Designing a minibinder against an Rrf2 family transcriptional regulator

A helical surface that mixes nonpolar side chains with charged ones poses an awkward problem: a binder has to cover the greasy parts without stranding a charge away from water. That was the situation on this Rrf2 family transcriptional regulator from Planctomycetota. All structures and outcomes here came from computer prediction, not from experiment.

Target sequence: MIQRRGQDEMKISAKTEYGCVAMLELASQYGVGEPVRIRRIAERHRVPPRFLVQILLQLKGAGLVTSVRGAAGGYYLAKPPQEVSLGEVMEVVDGSFTGEGRSCSASPDSPAVKVLLQTWQEVGAVQRRMLDDISLADLARLVERAKLVERAEEQGE

Starting binder: SDEEEIEEFISSYLREKLEAFIRAYRERGQLSKMIETLRELIEEMQSPAIKEGLEEILREVEELKRSQ

This is the structural model for those sequences.
Amino acid sequence: MIQRRGQDEMKISAKTEYGCVAMLELASQYGVGEPVRIRRIAERHRVPPRFLVQILLQLKGAGLVTSVRGAAGGYYLAKPPQEVSLGEVMEVVDGSFTGEGRSCSASPDSPAVKVLLQTWQEVGAVQRRMLDDISLADLARLVERAKLVERAEEQGE
Amino acid sequence: SDEEEIEEFISSYLREKLEAFIRAYRERGQLSKMIETLRELIEEMQSPAIKEGLEEILREVEELKRSQ
Repeated sequence: MIQRRGQDEMKISAKTEYGCVAMLELASQYGVGEPVRIRRIAERHRVPPRFLVQILLQLKGAGLVTSVRGAAGGYYLAKPPQEVSLGEVMEVVDGSFTGEGRSCSASPDSPAVKVLLQTWQEVGAVQRRMLDDISLADLARLVERAKLVERAEEQGE
Repeated sequence: SDEEEIEEFISSYLREKLEAFIRAYRERGQLSKMIETLRELIEEMQSPAIKEGLEEILREVEELKRSQ
């Protein structure tokens, strides 16, 4: 059965989802004073620990998180949440998500392929610009607003 | 005709990708910022299909801002 191209919607990979959730947890604890343990992120957000270890190492390698060794160790954001964009996080965890990932199998000799590749690069650039305008601080505020609305509804408001 | 189909596909695909962003900018009260960003992107893009698609989206966002 041939799958239709027009029905393949953009989907966030599980790894990208876990990376964004991990970064949001770190953002929520920014400035509180203690590093966040992997176990807390894994248990609170139901992220498989194996993926989480890999993701945090990628984020550390990109300079978005810092780790502390020892019994009181863990992870924390390397810079303020308002200085980290969703686009940065997604690029580090899954570079193909923004459409700026490299295409490695295209034939560059065809004029049609060249036009198509240019077009995809420009679509990716538009998406990346929009993702770069959304900070972790923006997302954290939206999450907190959603929590307040949910609590108000539970208390009969 | 093949060119028309490709252009329509690209414009439709671009619109689909930006719908969530329109909602996000609206919820943040930042439609004026999105308008500015769209105008910058239109100047930066080389593809006529992308430019046309962005111009259509820009008109929609401008209308949303006016209808507040």

The binder was a 68-residue, three-helix protein. Each variant was made from the current lead, initially the starting binder, and compared with it. Substitutions always refer to the binder.

1. For the K33I/L41T variant, predicted affinity declined sharply. Both positions sat in binder helix 2, where Leu41 had rested against the target's Val126 and Arg129, while Lys33 only grazed its Asp133. The variant could not be placed reliably. Threonine is shorter and more polar than leucine, so poorer coverage of the valine was a plausible cause.

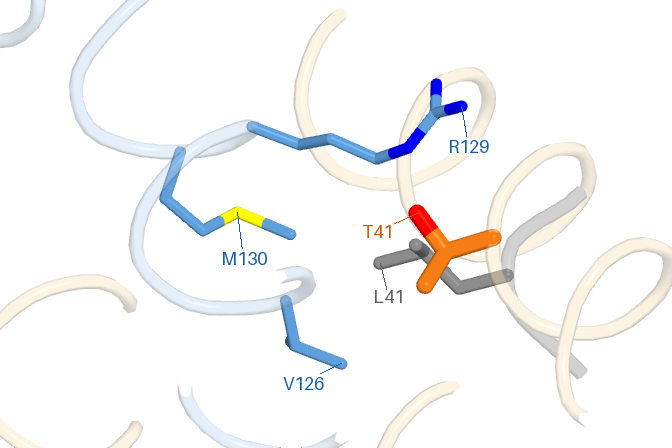
L41T beside target Val126, Arg129 and Met130, with the old side chain gray, the new one orange and target residues blue. In every panel, a dashed line is a polar contact in that particular model; only those that persist from model to model count as bonds in the text.

2. The L14K/L41N/E44K form performed far worse than the current lead in the prediction. Leu14, in helix 1, had lightly touched target Val126, and Glu44 had lain at the fringe of target Arg129. No dependable complex emerged. The substitutions probably surrounded the valine with polar groups and brought a positive charge toward the arginine.

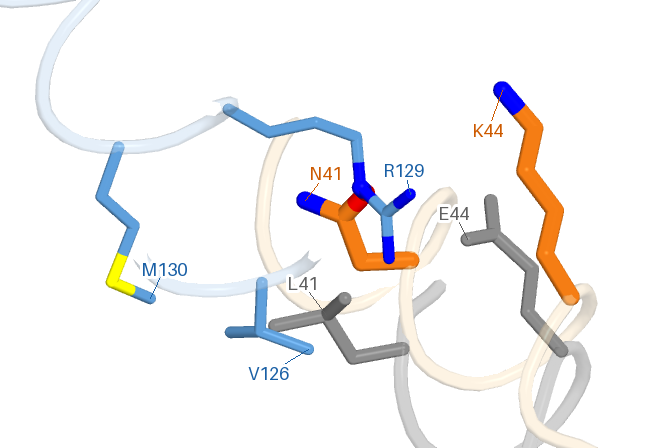
L41N and E44K with target Val126, Arg129 and Met130.

3. With K33H/L38Q included, the binder was predicted to underperform the current lead badly. Leu38, in helix 2, had lain against target Met130, and Lys33 had skimmed target Asp133. The new binding mode was uncertain, but glutamine's amide needs hydrogen-bond partners that a methionine side chain supplies poorly.

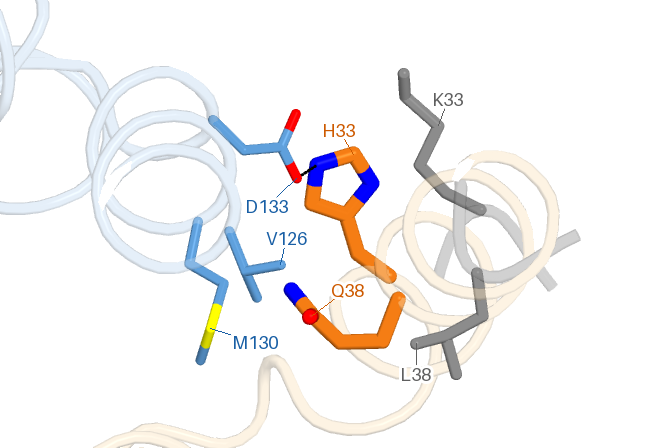
L38Q and K33H with target Val126, Met130 and Asp133.

4. The computed effect of I10D/L18Y/R28Y was unfavorable. Along helix 1, Ile10 had met target Thr119, Leu18 had met Val126, and Arg28 had hydrogen-bonded to the backbone of Asp133. With no trustworthy structure for the variant, a buried aspartate, a crowded tyrosine and a lost hydrogen bond all remained possible explanations.

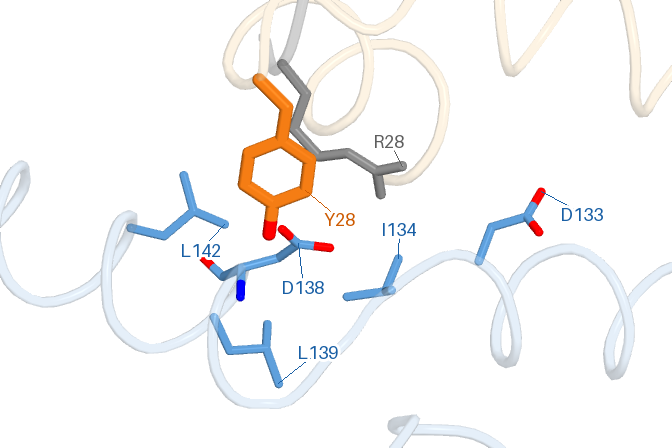
R28Y with target Asp133, Ile134, Asp138 and Leu142.

5. Given F9W/F21Q/S47H, the variant was expected to fall short of the current lead. In helix 1, Phe9 had contacted target Trp120, and Phe21 had spanned target Met130, Leu131 and Ile134. Ser47, in the loop after helix 2, had made a backbone hydrogen bond to target Glu122. The docking became unreliable, perhaps because glutamine suited that nonpolar cluster poorly.

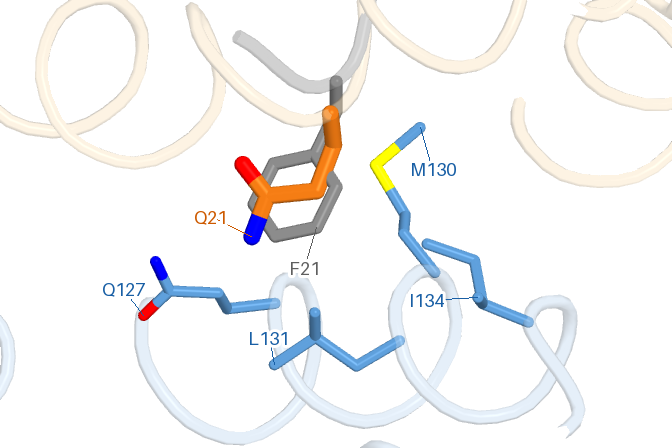
F21Q with target Gln127, Met130, Leu131 and Ile134.

6. For F21Y/R28N/L54W, modelled affinity dropped steeply. Tyrosine added a hydroxyl to the ring that had covered the target's nonpolar cluster, and asparagine shortened the side chain that had reached its Asp133. Tryptophan enlarged Leu54, a helix 3 residue touching target Val126. No clear arrangement was found, and any of the three could have been responsible.

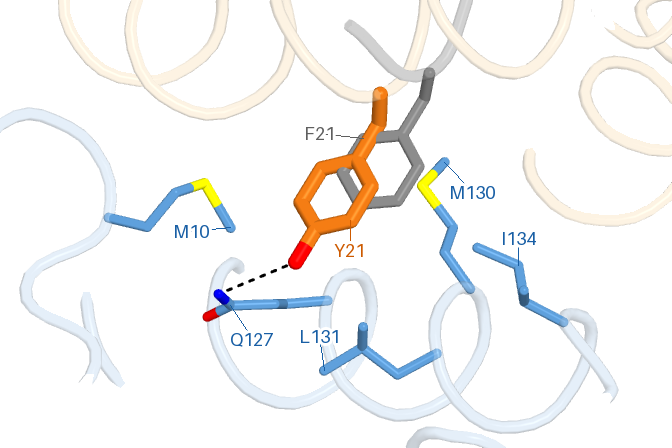
F21Y with target Met10, Gln127, Met130, Leu131 and Ile134.

7. The K17P/K33R form was predicted to bind better and became the current lead. Lys17, in helix 1, had leaned on target Gln127, which proline only brushed. Arg33 remained as marginal at target Asp133 as lysine had been.

The larger changes were indirect. Binder Tyr13 gained a backbone hydrogen bond to target Gln127, and binder Phe9 picked up target Thr119 and Val123, while binder Ile10, Tyr13 and Met34 each gave up some packing. Proline interrupts a helix's own hydrogen bonding and may have freed the Tyr13 carbonyl a turn earlier, although its effect was not separated from that of K33R.

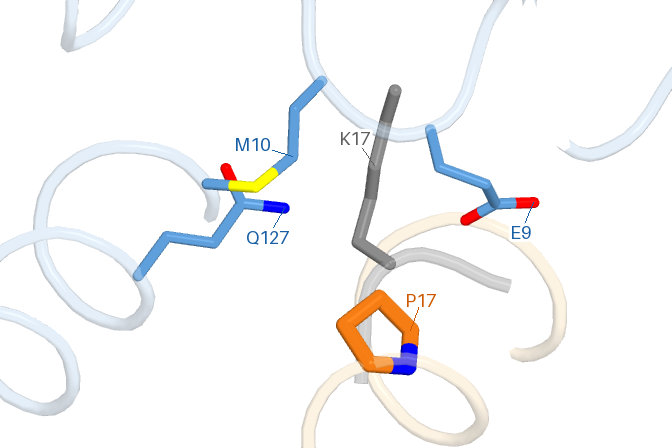
K17P with target Glu9, Met10 and Gln127.

8. With E16Q/P17Q/F21V in place, the binder was expected to trail the current lead by a wide margin. Neutralizing Glu16 should have eased repulsion from target Glu9. However, the variant also lost the proline beside target Gln127 and the ring over Met130, Leu131 and Ile134. It had no convincing fit, so any electrostatic benefit was presumably outweighed.

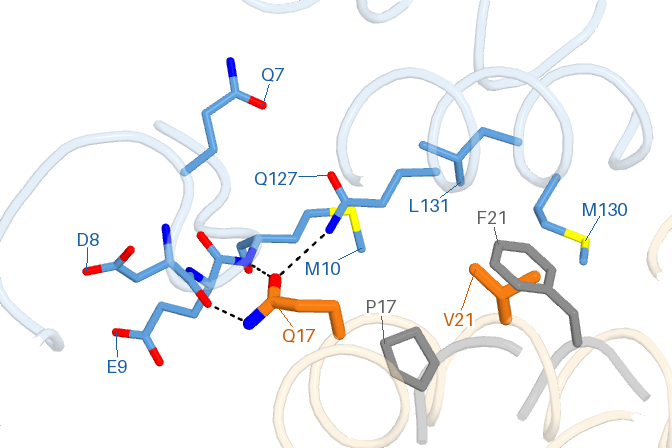
F21V and P17Q with target Glu9, Met10, Gln127, Met130 and Leu131.

9. The predicted effect of L18A/R28E was strongly unfavorable. In the current lead, Leu18 covered target Val126 and Met130, while Arg28 bonded to the target's Asp133 backbone and formed a salt bridge with its Asp138. The variant's placement was unresolved. Alanine likely left a gap, and glutamate would have faced acidic neighbors.

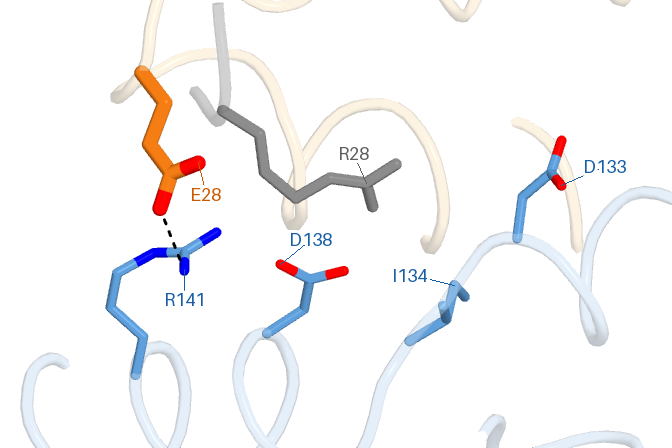
R28E with target Asp133, Ile134, Asp138 and Arg141.

10. Given Y13D/E16A, the variant was expected to roughly equal the current lead, and it was not carried forward. Asp13 lost tyrosine's contact with target Trp120 but kept the hydrogen bond to Gln127, which came from the binder's backbone. Ala16 removed the like charge near target Glu9 and made no lasting contact. Either the loss and the relief cancelled, or neither mattered much.

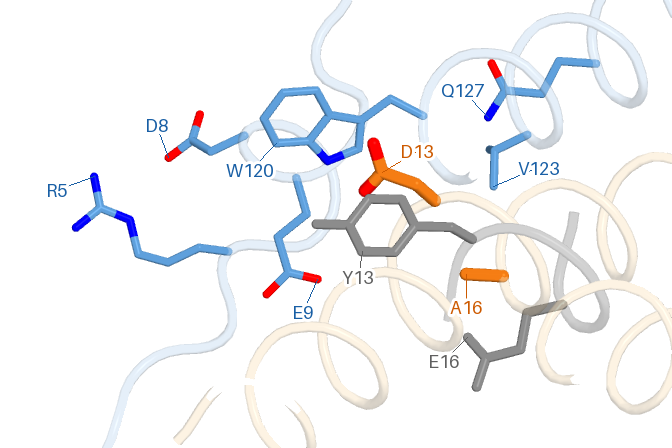
Y13D and E16A with target Glu9, Trp120, Val123 and Gln127.

11. For L14H/R33K/S47A, computed affinity fell a long way. Leu14 had sat against target Val126, Arg33 had just reached Asp133, and the Ser47 backbone had bonded to Glu122. No credible complex remained to inspect. A polar histidine against valine was a reasonable suspect, though the other substitutions could have contributed.

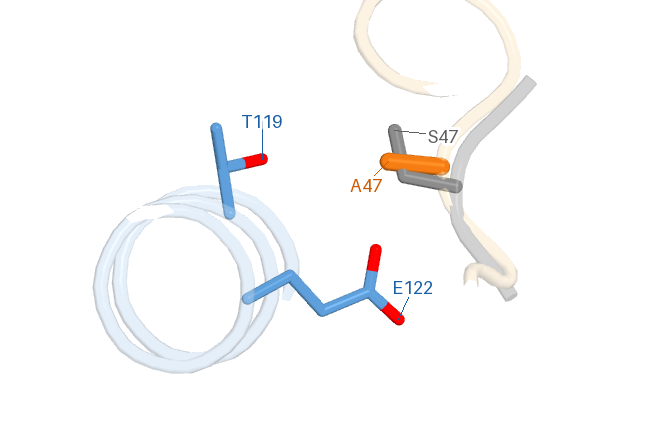
S47A with target Thr119 and Glu122, the variant laid onto the earlier design's pose.

12. The R28M/T37N/E43P form outperformed the current lead in the prediction and replaced it. Met28 gave up arginine's polar bonds and lay against target Asp138 and Leu142. In helix 2, Asn37 kept threonine's contact with target Met130, added Arg129 and hydrogen-bonded to Asp133. Position 43 had no consistent target contact before or after.

Meanwhile, binder Arg33 took over the bond to the target's Asp133 backbone and the salt bridge with Asp138, and binder Met34 replaced Tyr25 against target Met130. The handover may explain why Arg28 could be spared here: the acidic patch still had a positive partner.

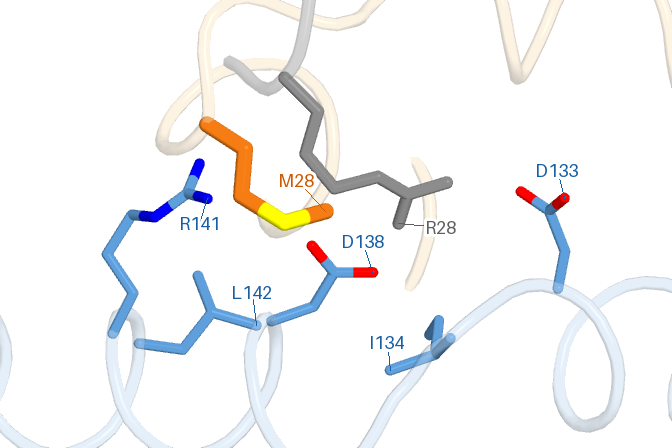
R28M with target Asp133, Ile134, Asp138 and Leu142.

13. With I10A/A20E included, the binder was predicted to outbind the current lead, and both substitutions were kept. Ile10 had by then lost steady contact, whereas Ala10 sat against target Thr119. Position 20 stayed clear of the target. Binder Ile6 gained target Ala112 and Leu116, and Pro17 settled against Gln127, while binder Phe9 left Thr119, Trp120 and Val123. The smaller residue may have let helix 1 reseat, though a contribution from Glu20 could not be excluded.

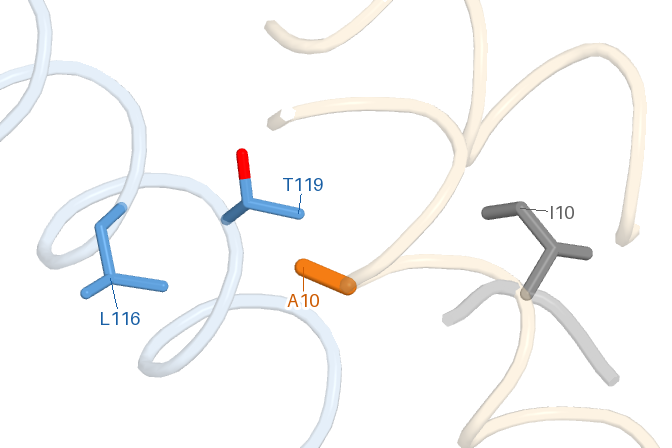
I10A with target Leu116 and Thr119, the old binder laid onto the new pose.

14. The modelled effect of L14V/L54R was severely unfavorable. Leu14 had covered target Val123 and Val126, with Leu54 approaching Val126 from helix 3. The variant found no well-defined position. Valine probably lacked the reach, and arginine would have put a charge in nonpolar surroundings.

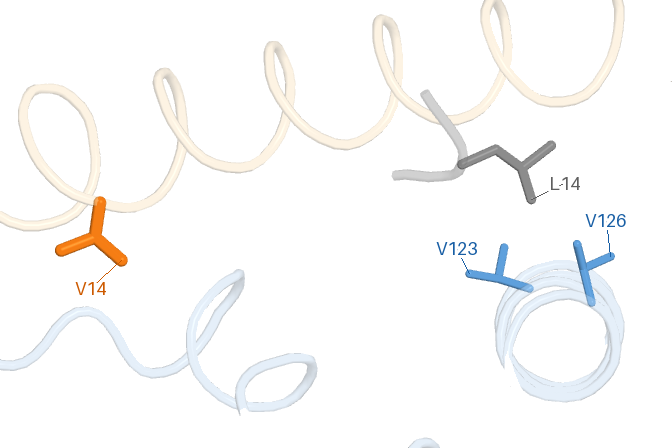
L14V with target Val123 and Val126, the variant laid onto the earlier design's pose.

15. Given A24I/L41F/S47A, the variant was expected to bind less well than the current lead. Phe41 kept target Val126 and Arg129 and added Ala125. Ile24, in helix 1, only grazed target Ile134 and Leu142, and Ala47 preserved the backbone bond to Glu122. However, binder Leu18 lost target Met130, and binder Asn37 no longer rested on Arg129. The extra bulk may have disturbed neighboring packing.

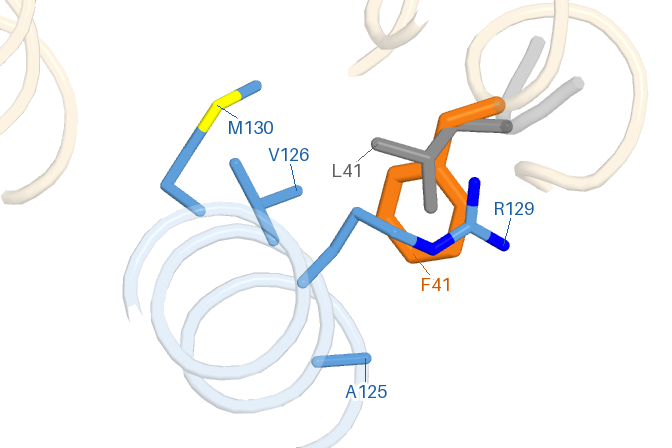
L41F with target Ala125, Val126, Arg129 and Met130.

16. For F21V/R33H, predicted affinity declined heavily. Val21 retained target Met130 but no longer reached Leu131 or Ile134. His33 merely brushed target Asp133, losing arginine's backbone bond and its salt bridges to Asp133 and Asp138. Binder Tyr25 moved its hydrogen bond from target Asp133 to the Met130 backbone, and binder Glu27 lost target Arg145. A new contact between binder Met45 and target Val126 apparently could not compensate.

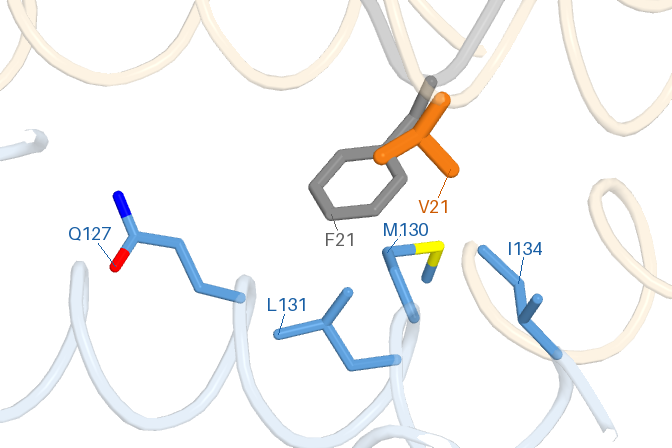
F21V with target Gln127, Met130, Leu131 and Ile134.

The best design overall was variant 13, which carried I10A/K17P/A20E/R28M/K33R/T37N/E43P. It had a confidently modelled interface and was predicted to bind far better than the starting binder.

Final sequence: SDEEEIEEFASSYLREPLEEFIRAYREMGQLSRMIENLRELIPEMQSPAIKEGLEEILREVEELKRSQ

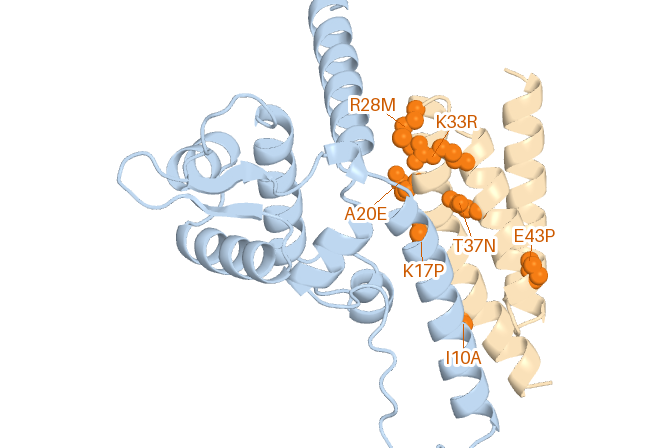
The whole final complex, with the target pale blue, the binder pale orange and side chains that differ from the start shown as orange spheres.

Every variant combined substitutions, so preferences at single positions remained inferences. The predictions favored a nonpolar center, with binder leucines 14, 18, 38, 41 and 54 over target Val123, Val126 and Met130, and binder Phe21 spanning target Met130, Leu131 and Ile134. Variants that made these positions polar, smaller or bulkier all fared worse.

Around that center, the predictions favored matched polar partners: binder Arg33 for target Asp133 and Asp138, Tyr25 and Asn37 for Asp133, Glu40 for Arg129, and Glu27 for Arg145. The backbone of binder residues 46 and 47 held target Glu122. A small Ala10 facing target Thr119, Pro17 beside Gln127 and a flexible Met28 near Leu142 completed the favored fit. The main things to avoid appeared to be charges against the target's valines, an acid facing its aspartates, and added bulk where leucine already fitted.